# Designing a minibinder against an ascorbate-specific EIIA protein

The target was the EIIA component of the ascorbate-specific phosphotransferase system from Bacillales.

Target sequence: MFLSRLTKELVQFEEKIDSWEQAIELASNPLLENGSIKESYVKAMIENVKNFGPYIVLMPQVAMPHARPEDGVEKTGISLLVVKEKVLFETDKSANLFLVLAAEDATNHLTLLQEISDFLSIEENIETLLNATNYEEFLNNLRGK

Starting binder, 63 residues: MKKMKAFLAYLVKVDGKVFIFLFKSPPTPTRVRRDDFYIETIEAEDAEDAREIAEELAEEWLQ

Predicted complex (target, then binder):
């Protein structure tokens, strides 16, 4: 399920990030370190936002950076960065949650989208993510309701 | 009572089929259309109505 994909190394907590580019870079680092994605994937995600605008902001406070598998995905995975102070995009969009989606093919992309969509459909889940300050709190709050 | 809500419809095309994912309360309107995905903000009374609208978008996108 969605939560089982987010091990401790894949979840990060920060007070403030200076730019949305830096937020995407930082959110991507665990996936780079474990070999799930290449640097080209990070560059592609940033370039997509520059080219198409901040379409990755799916809901208030929630951004889902992603690009195509051929841009540099080796293994399917996700990562999460929680930023206490909202991160501004060029428009009036902003985000506190950066959920990087890396899918190695179309089937895995659909699977991840379904899991993410189901998780985000519950308003309490979003609030719980926004209020977590460390991984233990993250796990306990999501399990405890 | 008339209660319209905003939904973000995220459409993905795989092997000539379109899969639809909905996200509630998107911030500002979004419309991005590529050959592999299509994202559009729609207004609907509820999620069931939003899915019907998104299905119409999918049919038009496939044409």

The site combined target helices, carrying F52, L110, L113 and L120, with loops carrying Y55, L58, H66, R68 and K93. The binder faced it with a four-stranded sheet. Every structure and binding outcome here came from computation, not measurement. Each design mutated the best binder so far, called the baseline.

## 1. L8F and D36N

With L8F and D36N, computed binding went down. Binder position 8, in the first strand, stopped touching target L58, and loop residue 36 traded its salt bridge to target R68 for a hydrogen bond to Q114. The binder shifted, and either loss could have mattered.

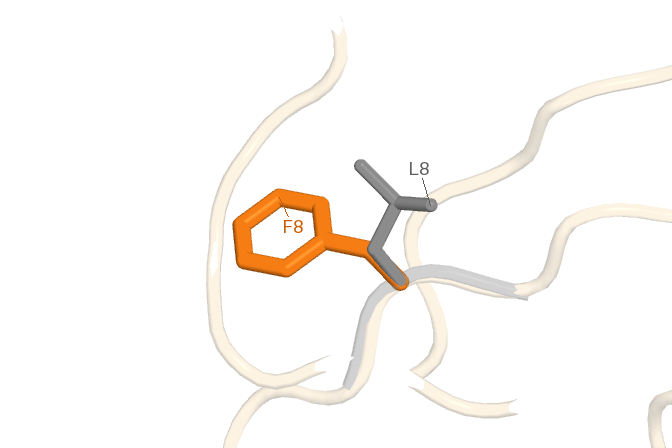
L8F, with the old binder overlaid on the new pose: old side chain gray, new orange, and no target residue (otherwise blue) within range. The close-ups each come from a single predicted structure, whose polar contacts are dashed; the text follows the consensus of the predictions, so the two can differ.

## 2. F19R, R34K and D36N

F19R, R34K and D36N were predicted to destabilize the complex greatly. Binder R19 and K34 still met target L110 and F52, respectively, but the bridge to target R68 disappeared and the binder moved. A charge beside leucine was probably an added cost.

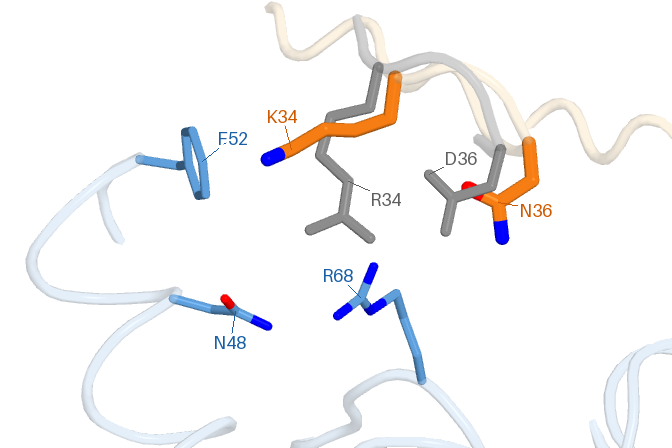
R34K and D36N with target N48, F52 and R68.

## 3. F19L, F23I and T28S

Computed binding fell sharply with F19L, F23I and T28S, and no reliable pose emerged. In the binder's second strand, F19 had covered target L110, while F23 had reached target L58, M59, S117 and L120. Smaller side chains may have underfilled these largely hydrophobic surfaces.

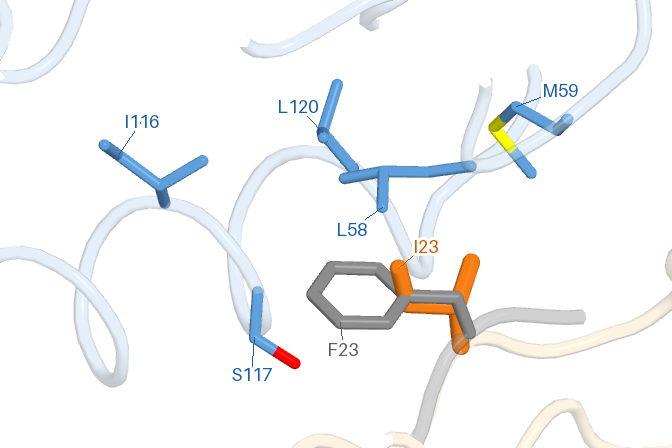
F23I with target L58, M59, S117 and L120.

## 4. S25G and F37Q

S25G and F37Q were predicted to stabilize the complex and entered the baseline. Binder position 37, in the fourth strand, exchanged packing against target Y55 for a hydrogen bond to H66. Binder G25 only grazed the target, though its flexibility may have helped the loop settle. Neither mutation was tested alone.

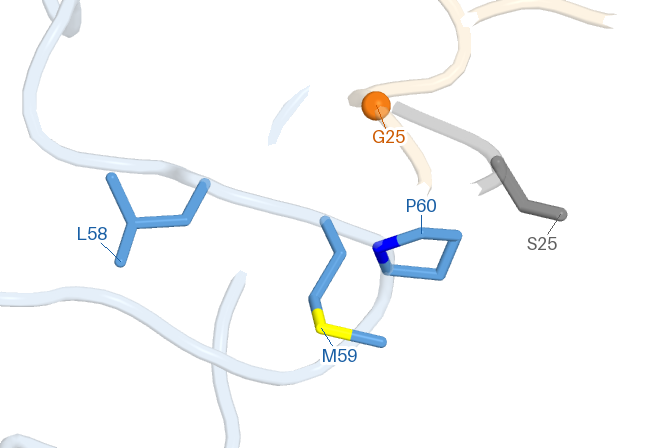
S25G with target L58, M59 and P60.

## 5. F23V and D36M

F23V with D36M sent computed binding far down. The binder could not be placed with confidence. Valine presumably lacked the ring's reach toward target L58 and L120, and neutral methionine could not form a salt bridge with target R68.

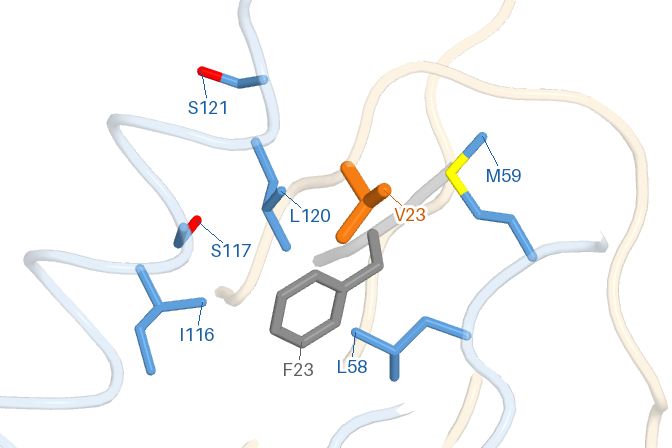
F23V with target L58, M59, S117 and L120.

## 6. L22I and P26A

After L22I and P26A, computed binding was essentially unchanged, and the baseline stayed. Binder position 22 lost a backbone hydrogen bond to target S117, and position 26 left target K93. New contacts, from binder F23 to target M59 and binder T28 to target K93, may have compensated.

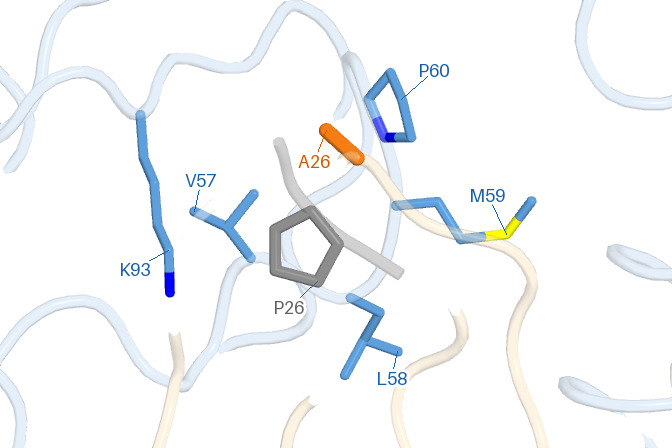
P26A with target M59, P60 and K93.

## 7. T28V, T30V and D36G

Together, T28V, T30V and D36G lowered computed binding. The binder adopted another pose, with none of these positions in steady contact. Valine lacks the hydroxyl that suited binder T30 to hydrogen bonding with target K93, and glycine offers target R68 no charge, so polar anchors were plausibly missed.

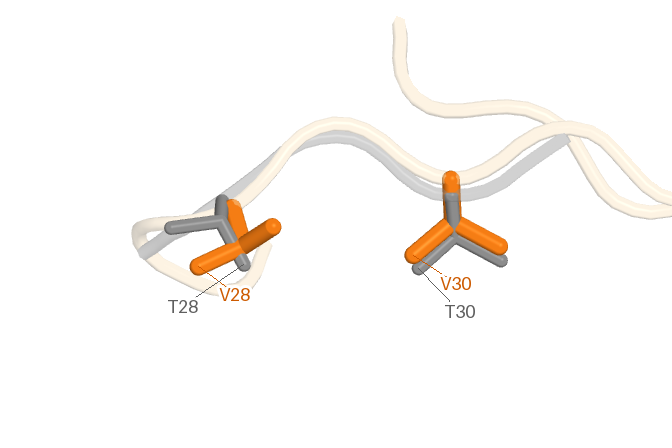
T28V and T30V, with the old binder overlaid on the new pose and no target residue nearby.

## 8. Y10L and F21Y

Computed binding went up with Y10L and F21Y, and both were carried forward. Binder L10 kept target L113 but gave up L58, M64 and the hydrogen bond to H66. Binder Y21 retained its ring contacts, reached target S117 and hydrogen-bonded to the backbone of target L110. The gain could have come from that bond, from leucine's fit, or both.

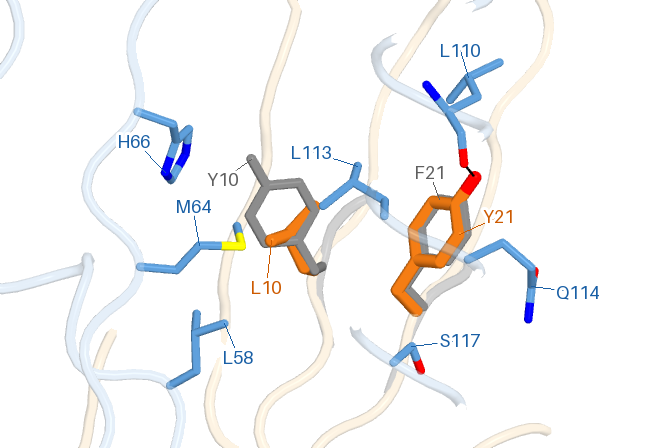
F21Y and Y10L with target H66, L110, L113, Q114 and S117.

## 9. K24L and G25M

K24L and G25M were predicted to destabilize the complex severely. Both positions had only brushed target L58, M59 and P60. In a different pose, binder L24 lay against target N48, F52 and Y55, while M25 had no lasting partner. The new hydrophobic side chain may have encouraged a poorer arrangement.

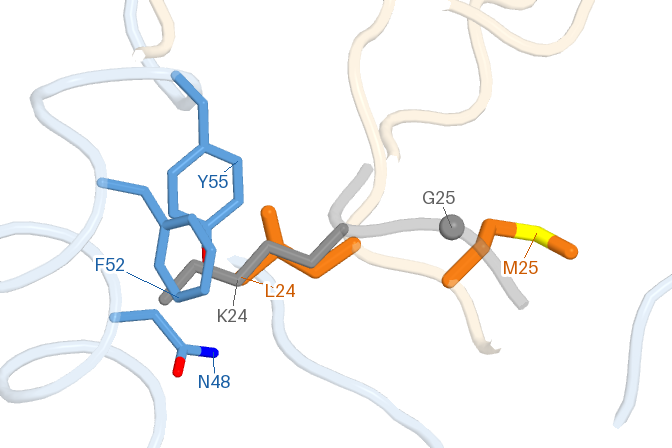
K24L and G25M with target N48, F52 and Y55, the old binder overlaid on the new pose.

## 10. L22Q, F23G and K24A

A large drop in computed binding followed L22Q, F23G and K24A. The binder slid, and its Q22 and A24 backbones hydrogen-bonded to target Y55 and H66, respectively. These bonds apparently could not replace the ring of binder F23 and the lost first-strand packing against target L58 and L110.

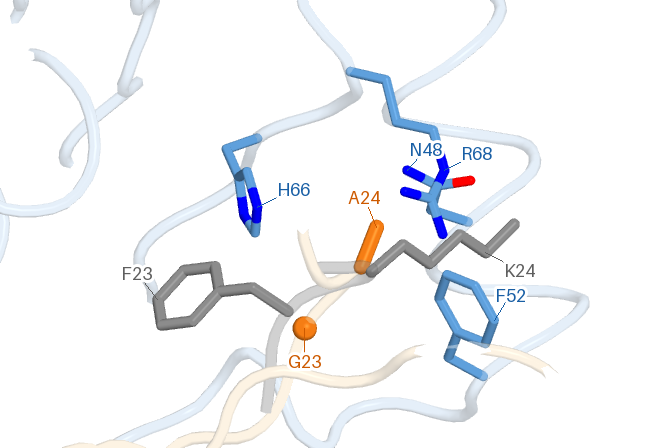
K24A and F23G with target N48, F52, H66 and R68, the old binder overlaid on the new pose.

## 11. L10M and F23M

With L10M and F23M, computed binding went down steeply. Binder M23 kept target S117 and L120 but lost L58 and M59, although binder M10 now reached L58. Hydrophobicity alone seemed insufficient: flexible methionine may be a poor substitute for a broad, rigid ring.

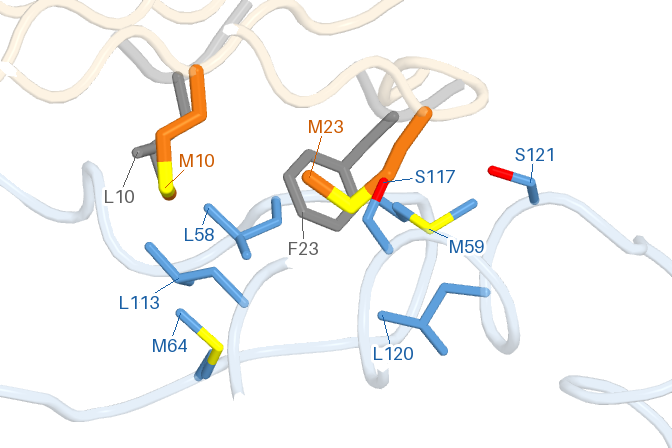
F23M and L10M with target L58, M59, L113 and L120.

## 12. K2N, V18A and I39F

K2N, V18A and I39F raised computed binding, giving a new baseline. Binder positions 2 and 18 had no steady target contact before or after. Binder F39 rested on target Y55, as isoleucine had, and binder Q37 gained a hydrogen bond to target H109. Aromatic packing was a plausible cause, though I39F was not isolated.

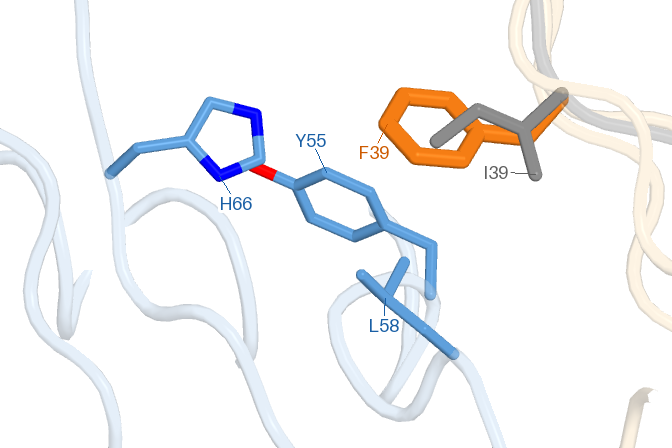
I39F with target Y55, L58 and H66.

## 13. K24P, V32L and Q37Y

The combination K24P, V32L and Q37Y was predicted to destabilize the complex. The binder docked differently, without K24's salt bridge to target E123, V32's packing against target F52 and Y55, or Q37's bonds to target H66 and H109. Proline may also have distorted the second strand.

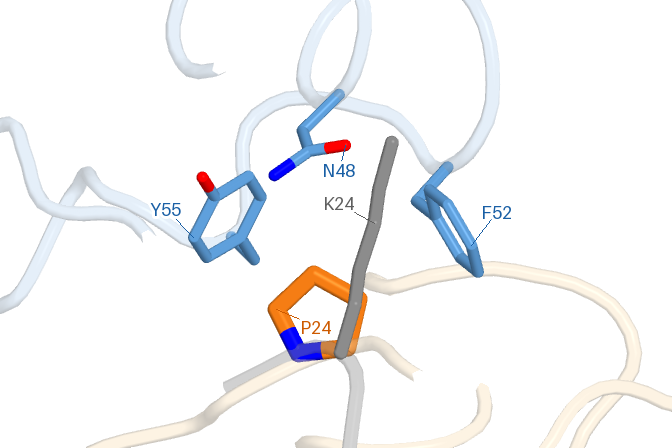
K24P with target N48, F52 and Y55, the old binder overlaid on the new pose.

## 14. G25M and F39Y

G25M and F39Y drove computed binding far down. Binder Y39 kept target Y55 and added a hydrogen bond to H66, while binder M25 hardly met the target. Nearby, binder P26 lost target M59 and binder P29 lost its backbone bond to target K93, suggesting that replacing glycine disturbed the loop.

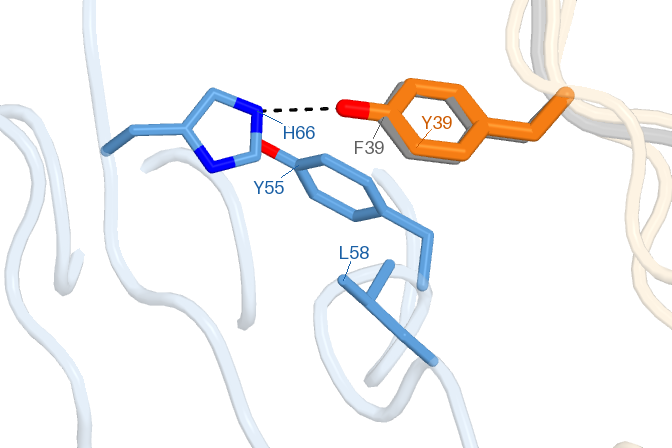
F39Y with target Y55, L58 and H66.

## 15. Y21F, R34K and F39I

Strong destabilization was predicted for Y21F, R34K and F39I. Each position kept its packing partners, so local contacts explained little. The binder did shift, however, breaking loop contacts with target M59 and K93 and the bridge from binder D36 to target R68.

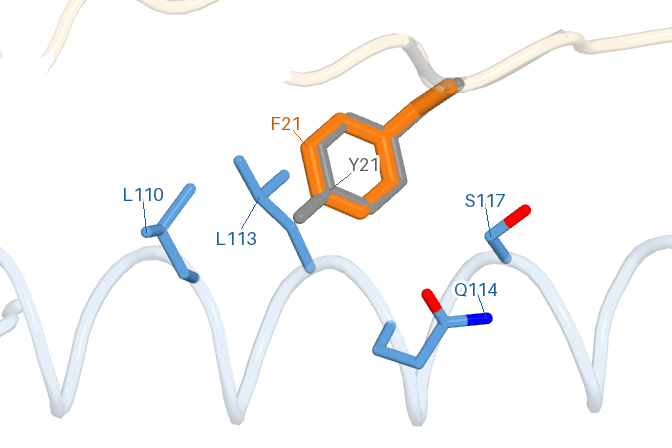
Y21F with target L110, L113, Q114 and S117.

## 16. F19L and F23V

Computed binding plunged with F19L and F23V, leaving no trustworthy pose. As in design 3, the rings facing target L110 and the L58/L120 patch became smaller aliphatic groups, which probably covered these surfaces less well.

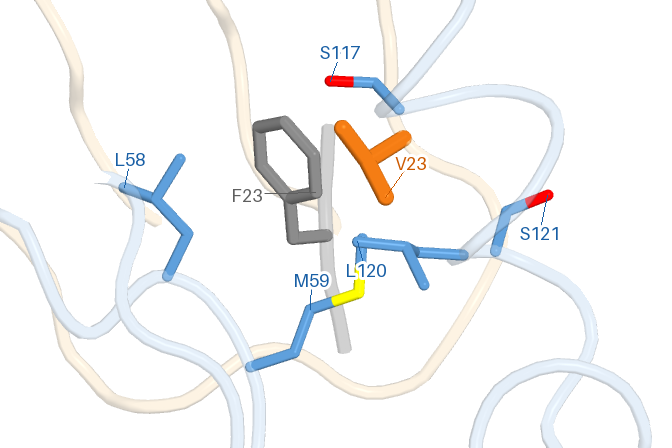
F23V with target L58, M59, S117 and L120.

## 17. L8K and R34F

L8K and R34F brought computed binding down. Binder K8 kept target L58 and hydrogen-bonded to the V57 backbone. Binder F34 spread over target N48, F52 and Y55, removing a positive charge near target R68. These gains were perhaps outweighed by lost polar links to target R68, K93 and H109.

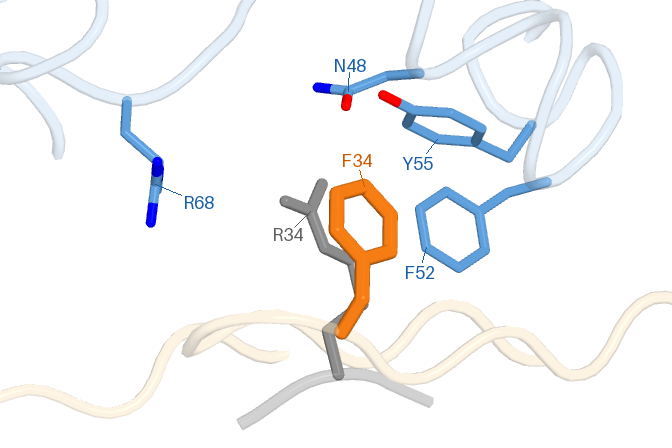
R34F with target N48, F52, Y55 and R68.

## 18. L10I and F23K

L10I and F23K were predicted to destabilize the complex heavily, and the binder's placement became uncertain. Burying lysine between target L58 and L120 would probably be costly, though isoleucine might also have fitted target L113 poorly.

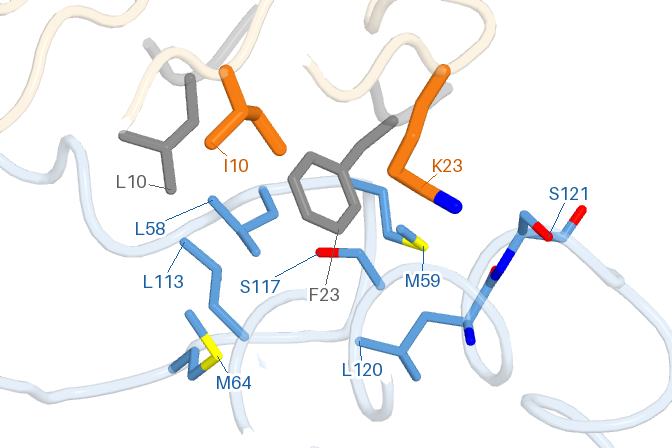
F23K and L10I with target L58, L113, S117 and L120.

## 19. T28L and D36E

With T28L and D36E, computed binding fell a long way. The binder shifted, its position 28 left target K93, and E36 merely skimmed target Q114 instead of pairing with R68. Keeping the charge did not preserve the bridge, perhaps because side-chain length or loop shape mattered too.

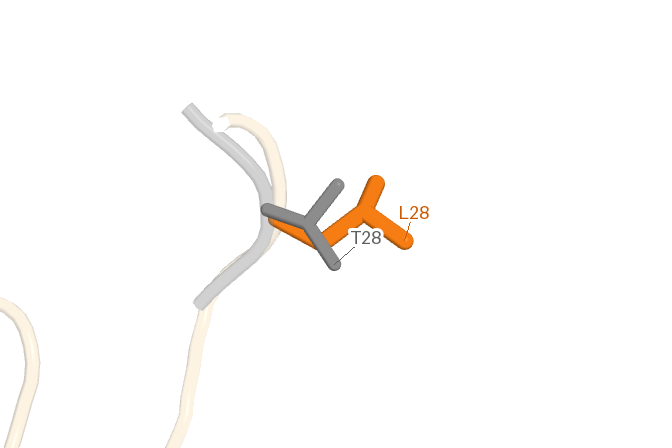
T28L, with the old binder overlaid on the new pose and no target residue nearby.

## The resulting binder

Design 12 was the best overall, with computed binding far above the start and a confidently predicted interface. It carried K2N, Y10L, V18A, F21Y, S25G, F37Q and I39F.

Final sequence: MNKMKAFLALLVKVDGKAFIYLFKGPPTPTRVRRDDQYFETIEAEDAEDAREIAEELAEEWLQ

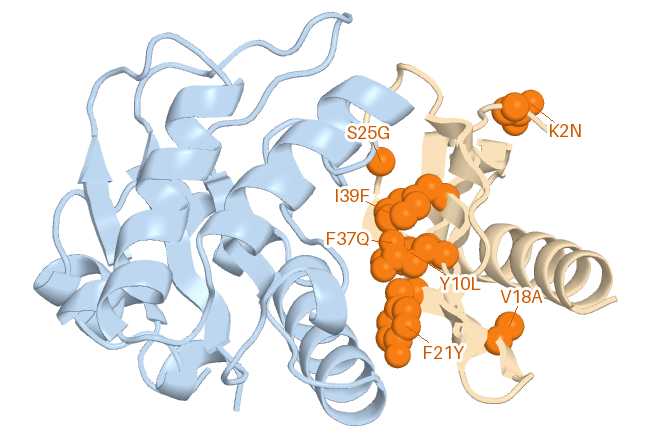
The final complex, with the target pale blue, the binder pale orange and side chains that differ from the start as orange spheres.

## What this target wants

The predictions favored a hydrophobic sheet face: binder L10, V12, V14, F19 and Y21 over target L110 and L113, binder L8 and F23 at target L58, and binder V32 and F39 at target Y55. Phenylalanine at binder position 23, which also reached target L120, looked especially important. Every replacement came with a large predicted loss, though always alongside other mutations.

Around this core, the predictions favored well-placed polar groups: binder D36 for target R68, binder Q37 for target H66 and H109, binder T30 for target K93, and binder K24 for target E123. They disfavored designs that removed the ring at binder position 23, neutralized or lengthened D36, or put methionine in place of G25. An extra hydrogen bond was no guarantee of better computed binding when the pose or loop contacts were disturbed.